The target is the lipoyl-binding domain of the glycine cleavage system H protein from Allorhizobium ampelinum.

Target sequence: IATVGITAHAAEQLGDLVFVELPEVGATFAKDGQAATVESVKAASDVYCPLDGEVTEINQAIVDDPSLVNSDPRGAGWFFKLK

Starting binder, a nanobody (VHH): QVQLVETGGGLVQPGGSLRLSCTASGYTFSKYMMNWVRQAPGKGLEWLSGINGDGDRAYYVDSVKGRFTISRDNAKNTLYLQMNSLQPDDTAVYFCARLTRGRRRGGGGGYWGQGTQVTVSS

Backbone model:
Amino acid sequence: IATVGITAHAAEQLGDLVFVELPEVGATFAKDGQAATVESVKAASDVYCPLDGEVTEINQAIVDDPSLVNSDPRGAGWFFKLK
Amino acid sequence: QVQLVETGGGLVQPGGSLRLSCTASGYTFSKYMMNWVRQAPGKGLEWLSGINGDGDRAYYVDSVKGRFTISRDNAKNTLYLQMNSLQPDDTAVYFCARLTRGRRRGGGGGYWGQGTQVTVSS
Repeated sequence: IATVGITAHAAEQLGDLVFVELPEVGATFAKDGQAATVESVKAASDVYCPLDGEVTEINQAIVDDPSLVNSDPRGAGWFFKLK
Repeated sequence: QVQLVETGGGLVQPGGSLRLSCTASGYTFSKYMMNWVRQAPGKGLEWLSGINGDGDRAYYVDSVKGRFTISRDNAKNTLYLQMNSLQPDDTAVYFCARLTRGRRRGGGGGYWGQGTQVTVSS
């Protein structure tokens, strides 16, 4: 099980996020496949899957309030889990 | 059932001010980022401003920065937009929204109020 997110540096470079789109639970991805999207006021960026895998869990909290990604990127700001 | 109701629109002269309110029900308001979006006559939706669940981070497009202020009162389940220095091209229907779709994808998903009309005219 791998937990996927973005680094604190990436979150700072994008600025405060206003939107997060996550994959569906059960979706499969190859390494480097586009799995999620984030948007700040000024820019949008894709989040690529770091490994081949199947999504087992998503963090609905960051979809509800994307600011968690900026405030706690290594904790509450996680995106999805892979098996 | 999520319900969002906007009030406070109206007719105002250029340079004037209005304060919009949006009362939310049917969900835990403080858990969600909330947004103001407008639609001018004959145009698509334009995201203007957002505010995080706690209310301590606010975001604006450049065209309204300095003129509009978003705020929320989580105890009253109410979202606000203070609009100053209004100009004719601010004329639009203004919507309160809890969004599920980003601007790159058209911005039309989620939970929306009915909208409130703002008209800026001499």

The site spans target strand residues Val18, Phe19, Glu21 and Glu39, loop residues including Asp16 and Val41, and a mostly helical stretch from Gln60 to Ser67. Numbering is sequential along each chain, without an antibody scheme. All structures and binding effects here are computed and would need experiments to confirm them.

## Mutant 1: Gly102

Problem: Binder Gly102, in CDR3, only grazes target Phe19 and Glu39. What does tyrosine in its place do?

Solution: Predicted binding is far weaker, and no reliable pose emerges. The loop may need glycine's small size or flexibility.

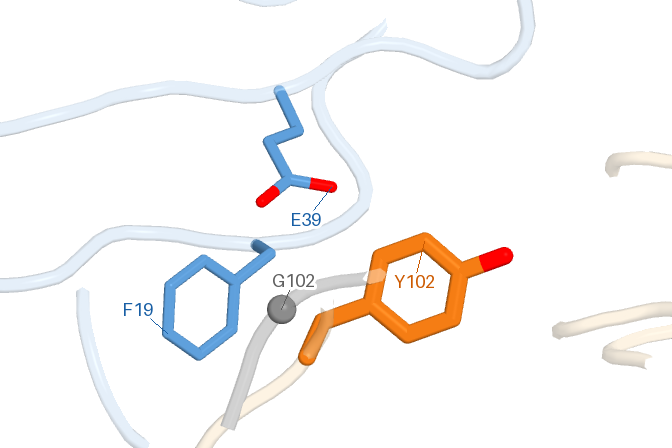
Tyrosine (orange) in place of Gly102 (gray), overlaid on the earlier pose, with target Phe19 and Glu39 in blue. Dashes in these pictures mark polar contacts in a single prediction; the description keeps to bonds found in a majority of the models.

## Mutant 2: Arg103

Problem: In CDR3, Arg103 forms a salt bridge and a backbone hydrogen bond with target Glu39, hydrogen-bonds to the Ser40 and Val41 backbones, and rests against Val41. How does alanine in its place fare?

Solution: Predicted affinity is much lower, and the binder's placement is uncertain. Alanine presumably cannot reach the target loop that arginine holds.

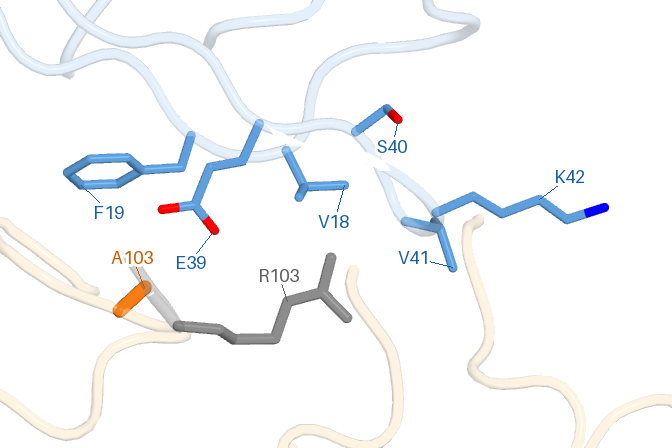
Alanine in place of Arg103, overlaid on the earlier pose, with target Glu39, Ser40 and Val41.

## Mutant 3: Arg104

Problem: Neighbouring Arg104 pairs with target Asp46, touches Ala44 and makes a backbone hydrogen bond to Glu39. What about isoleucine in its place?

Solution: This is expected to hurt greatly, and the model settles on no dependable pose. A branched hydrocarbon cannot form a salt bridge and probably suits this acidic patch poorly.

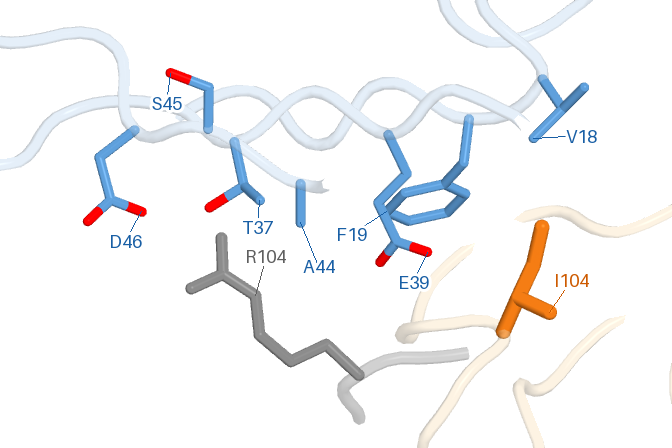
Isoleucine in place of Arg104, overlaid on the earlier pose, with target Glu39, Ala44 and Asp46.

## Mutant 4: Tyr32

Problem: In CDR1, Tyr32 lies against target Asp64. What happens with arginine in its place?

Solution: The modelled interaction gets weaker, with no trustworthy pose. The ring's packing may matter more than a charge opposite to the aspartate's.

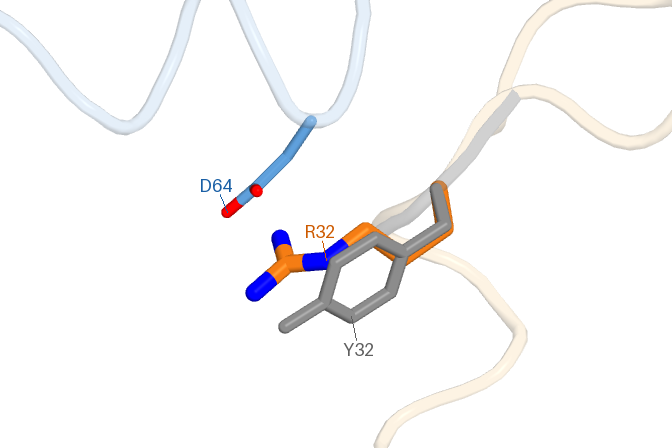
Arginine in place of Tyr32, overlaid on the earlier pose, with target Asp64.

## Mutant 5: Tyr59

Problem: In CDR2, Tyr59 contacts target Asp16, Val18 and Val41. How does lysine in its place compare?

Solution: Predicted binding is about the same, so tyrosine stays. Lysine lies along target Asp16, Leu17 and Val18 and hydrogen-bonds to Ser67, while binder Asn52 loses its bond to that serine. Gains and losses may cancel.

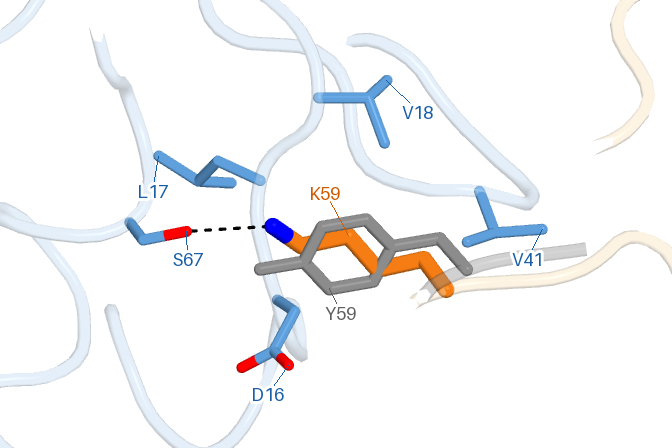
Lysine in place of Tyr59, with target Asp16, Leu17, Val18 and Ser67.

## Mutant 6: Gly102

Problem: What does arginine do in place of Gly102, which lightly brushes target Phe19 and Glu39?

Solution: The mutant is expected to be a weaker binder, and its pose is unreliable. Since tyrosine also fares poorly, bulk or lost flexibility seems the likely cause.

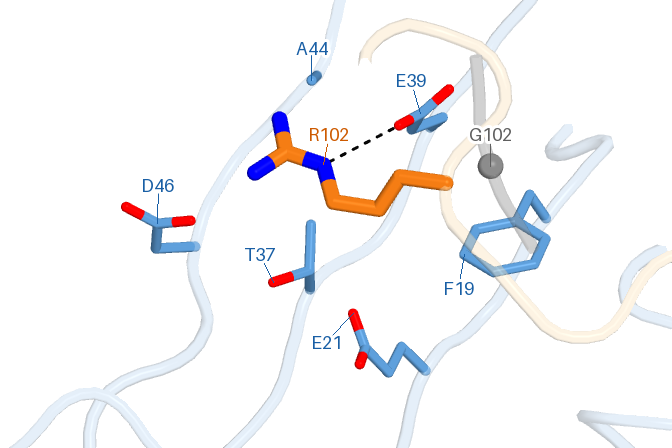
Arginine in place of Gly102, with target Phe19, Glu21 and Glu39.

## Mutant 7: Tyr59

Problem: Phenylalanine in place of Tyr59 removes the hydroxyl from a ring touching target Asp16, Val18 and Val41. What follows?

Solution: Predicted affinity is essentially unchanged, and the substitution is not kept. The ring still meets Asp16 and Val18 but leaves Val41, and binder Asn52 stops packing against target Ser67. The hydroxyl appears dispensable.

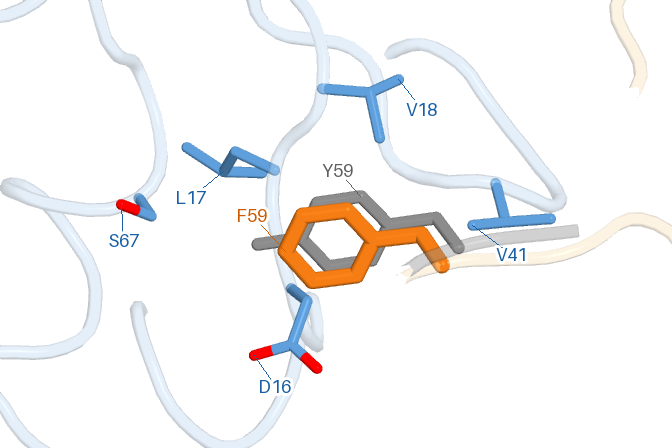
Phenylalanine in place of Tyr59, with target Asp16, Val18 and Val41.

## Mutant 8: Gly53

Problem: The backbone of CDR2's Gly53 hydrogen-bonds to target Asp65. What changes with arginine in its place?

Solution: The modelled interaction is about as strong, so glycine stays. Arginine keeps that bond, adds a salt bridge to Asp65 and packs against it and target Leu68. Binder Asn52 loses its hydrogen bond and packing with target Ser67, perhaps offsetting the gain.

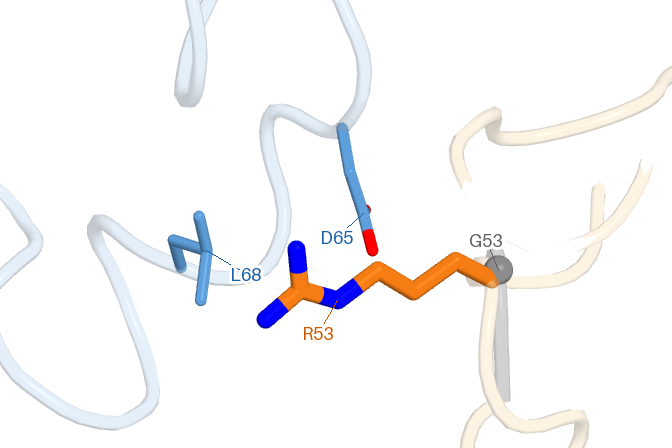
Arginine in place of Gly53, with target Asp65 and Leu68.

## Mutant 9: Arg103

Problem: How does tyrosine fare in place of Arg103, which bonds with target Glu39, Ser40 and Val41?

Solution: Predicted binding is much weaker, without a credible pose. Together with alanine, this suggests a need for arginine's particular reach and hydrogen-bond donors, which bulk alone cannot supply.

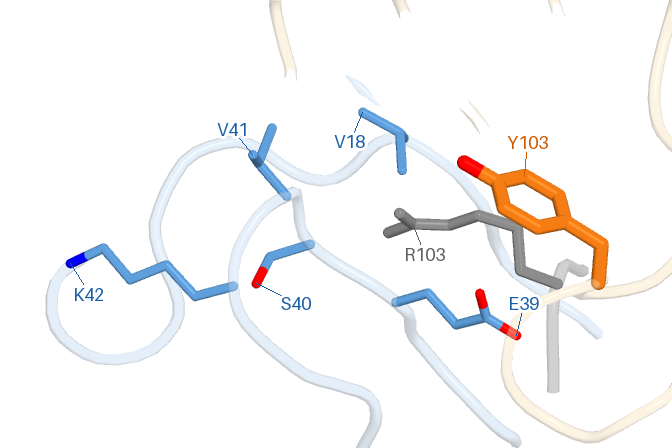
Tyrosine in place of Arg103, with target Glu39, Ser40 and Val41.

## Mutant 10: Asp54

Problem: In CDR2, Asp54 has no lasting contact with the target. What does alanine in its place do?

Solution: It is expected to help, and this mutant becomes the working design. Alanine only skims target Asp65, so the benefit probably comes from removing a negative charge near an acidic surface.

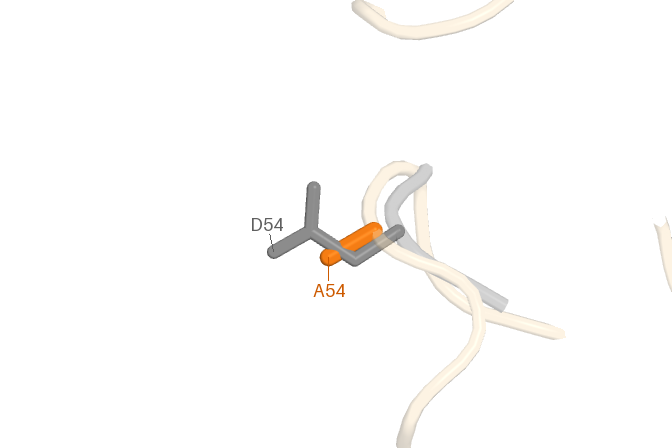
Alanine in place of Asp54, with no target residue close enough to draw.

## Mutant 11: Gly106

Problem: In CDR3, Gly106 makes no consistent target contact. What about leucine in its place?

Solution: Predicted affinity is higher, and leucine joins the working design. It makes no steady contact itself, but binder Leu99 and Arg103 now pack against target Phe19, and binder Gly102 gains a backbone hydrogen bond to target Glu21. Binder Arg104 leaves target Ala44. Replacing a flexible glycine may favor a better-fitting loop shape.

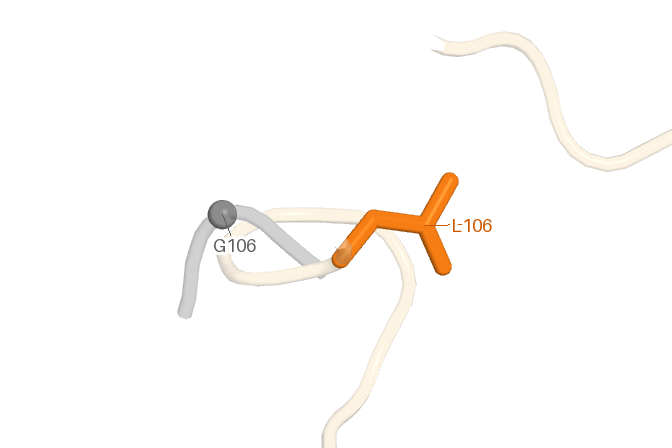
Leucine in place of Gly106, with the old binder overlaid on the new pose and no target residue near enough to draw.

## Mutant 12: Leu99

Problem: In CDR3, Leu99 now rests on target Phe19. What happens with asparagine in its place?

Solution: The modelled interaction gets stronger, and the substitution is carried forward. Asn99 hydrogen-bonds to target Asp64. Binder Gly102 loses its bond to target Glu21, and binder Arg103 loses its packing with target Phe19 and salt bridge with Glu39. The new polar anchor may outweigh these losses.

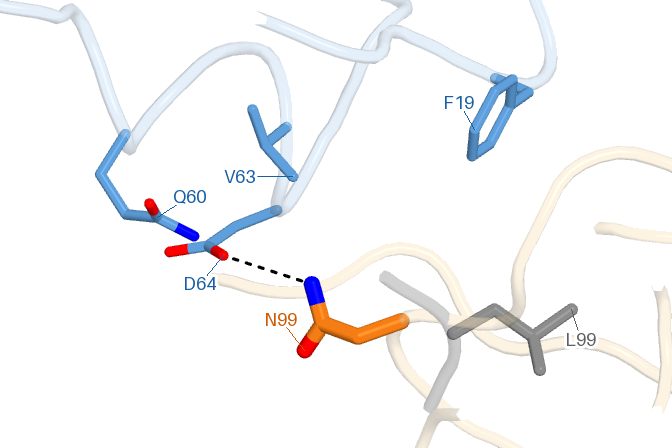
Asparagine in place of Leu99, with target Phe19 and Asp64.

## Mutant 13: Thr100

Problem: In CDR3, Thr100 just brushes target Phe19. How does tryptophan in its place fare?

Solution: The mutant is expected to be a far weaker binder. Tryptophan likewise hardly reaches Phe19. Binder Asn99, Arg101 and Arg104 gain contacts with the target's Val63 backbone, Phe19 and Ala44 respectively, while binder Asn52 loses its hydrogen bond to target Ser67. These contacts do not explain so large a drop.

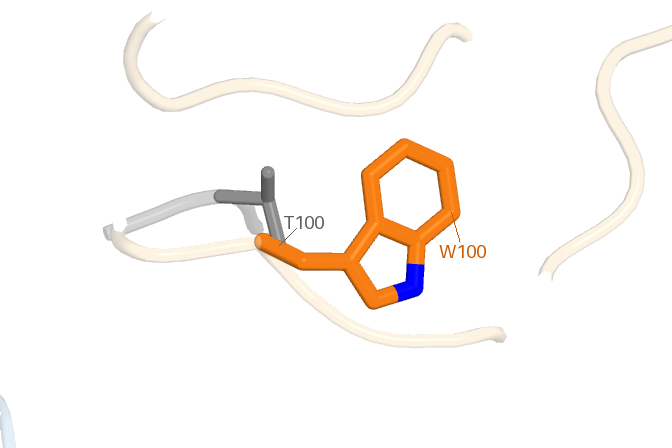
Tryptophan in place of Thr100, with no target residue close enough to draw.

## Mutant 14: Arg101

Problem: In CDR3, Arg101 makes only glancing contact with target Phe19. What does tyrosine in its place do?

Solution: Predicted binding is weaker. Tyrosine finds no stable target contact, and losing a positive charge may reduce attraction to this acidic target.

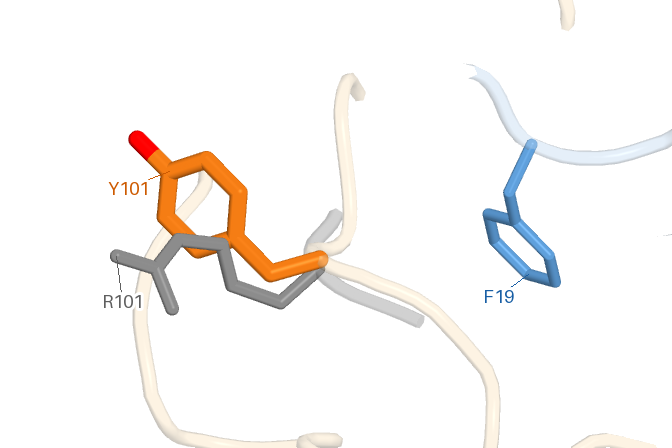
Tyrosine in place of Arg101, with target Phe19.

## Mutant 15: Arg101

Problem: What about aspartate in place of Arg101, at that same marginal contact with target Phe19?

Solution: Predicted affinity is far lower. The pose shifts, leaving aspartate grazing target Gln60 and Val63. Binder Asn99 trades its hydrogen bond to target Asp64 for packing there and a bond to the Val18 backbone. Binder Arg103 loses hydrogen bonds to target Glu39 and Val41. Repulsion plausibly explains why reversing the charge costs more than removing it.

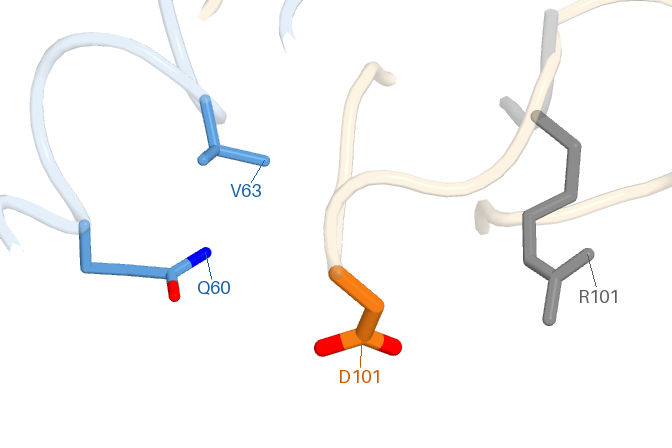
Aspartate in place of Arg101, with target Gln60 and Val63 and the old binder overlaid on the new pose.

## Mutant 16: Tyr32

Problem: Binder Tyr32 still lies against target Asp64. How does arginine in its place fare in the current working design?

Solution: It is expected to hurt greatly. Arginine keeps the packing and adds a salt bridge to Asp64, and binder Arg104 regains target Ala44, so the contacts do not account for the result. The aromatic shape may be what matters.

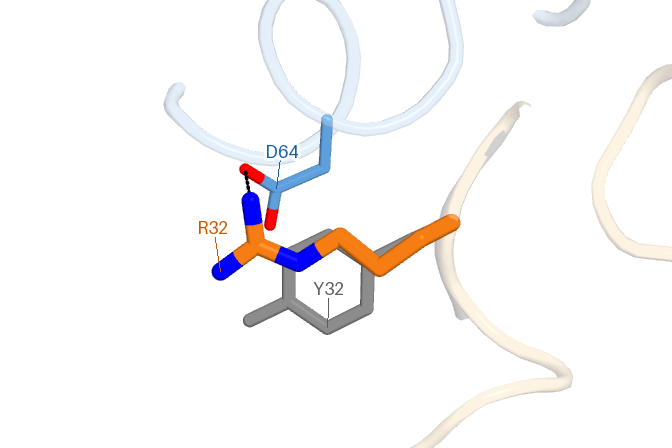
Arginine in place of Tyr32, with target Asp64.

## Mutant 17: Tyr32

Problem: What does phenylalanine do in place of Tyr32, against target Asp64?

Solution: Predicted binding is about the same, so tyrosine stays. Phenylalanine preserves the packing, suggesting that the ring matters more than the hydroxyl.

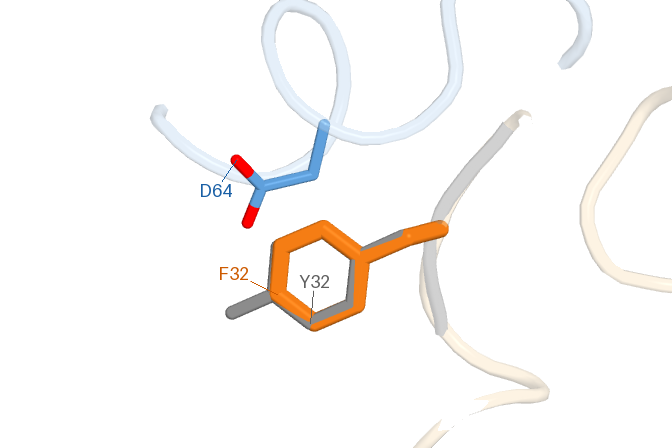
Phenylalanine in place of Tyr32, with target Asp64.

## What the predictions favor

The best design has alanine in place of Asp54, asparagine in place of Leu99 and leucine in place of Gly106. It is expected to be a far stronger binder than the starting nanobody, and its interface is modelled with confidence.

Final sequence: QVQLVETGGGLVQPGGSLRLSCTASGYTFSKYMMNWVRQAPGKGLEWLSGINGAGDRAYYVDSVKGRFTISRDNAKNTLYLQMNSLQPDDTAVYFCARNTRGRRRLGGGGYWGQGTQVTVSS

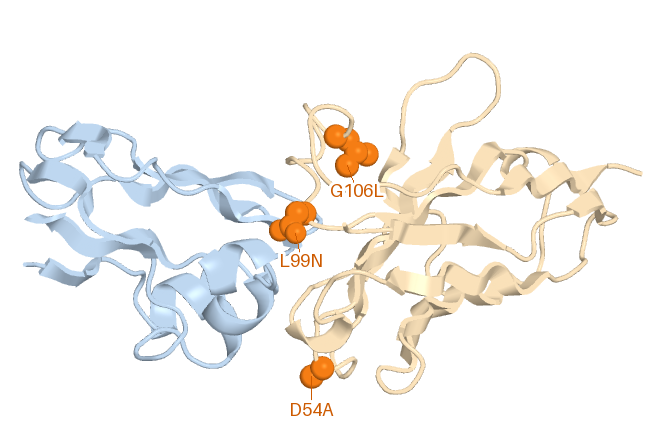
The final complex, with the target pale blue, the binder pale orange and the substituted side chains as orange spheres.

Along the target's helical stretch, the predictions favor an aromatic ring at binder position 32 and a hydrogen-bonding asparagine at 99, both meeting target Asp64. The backbones of binder Met33 and Gly53 bond to target Asp64 and Asp65 respectively, and binder Asn52 holds target Ser67.

Across the strands and loops, they favor arginine at 103, hydrogen-bonded to target Glu39 and Val41. Binder Met33, Trp47 and Tyr59 cover target Val18, and binder Arg57 pairs with target Asp16. Of these four binder positions only 59 is varied, and it tolerates phenylalanine or lysine.

Around these contacts, the predictions favor neutral alanine at 54, glycine at 102, leucine at 106 and arginines at 101 and 104, although none is a main contact in the final model. They argue against acidic side chains at 54 or 101, bulky ones at 100 or 102, and arginine at 32, even when it forms a salt bridge.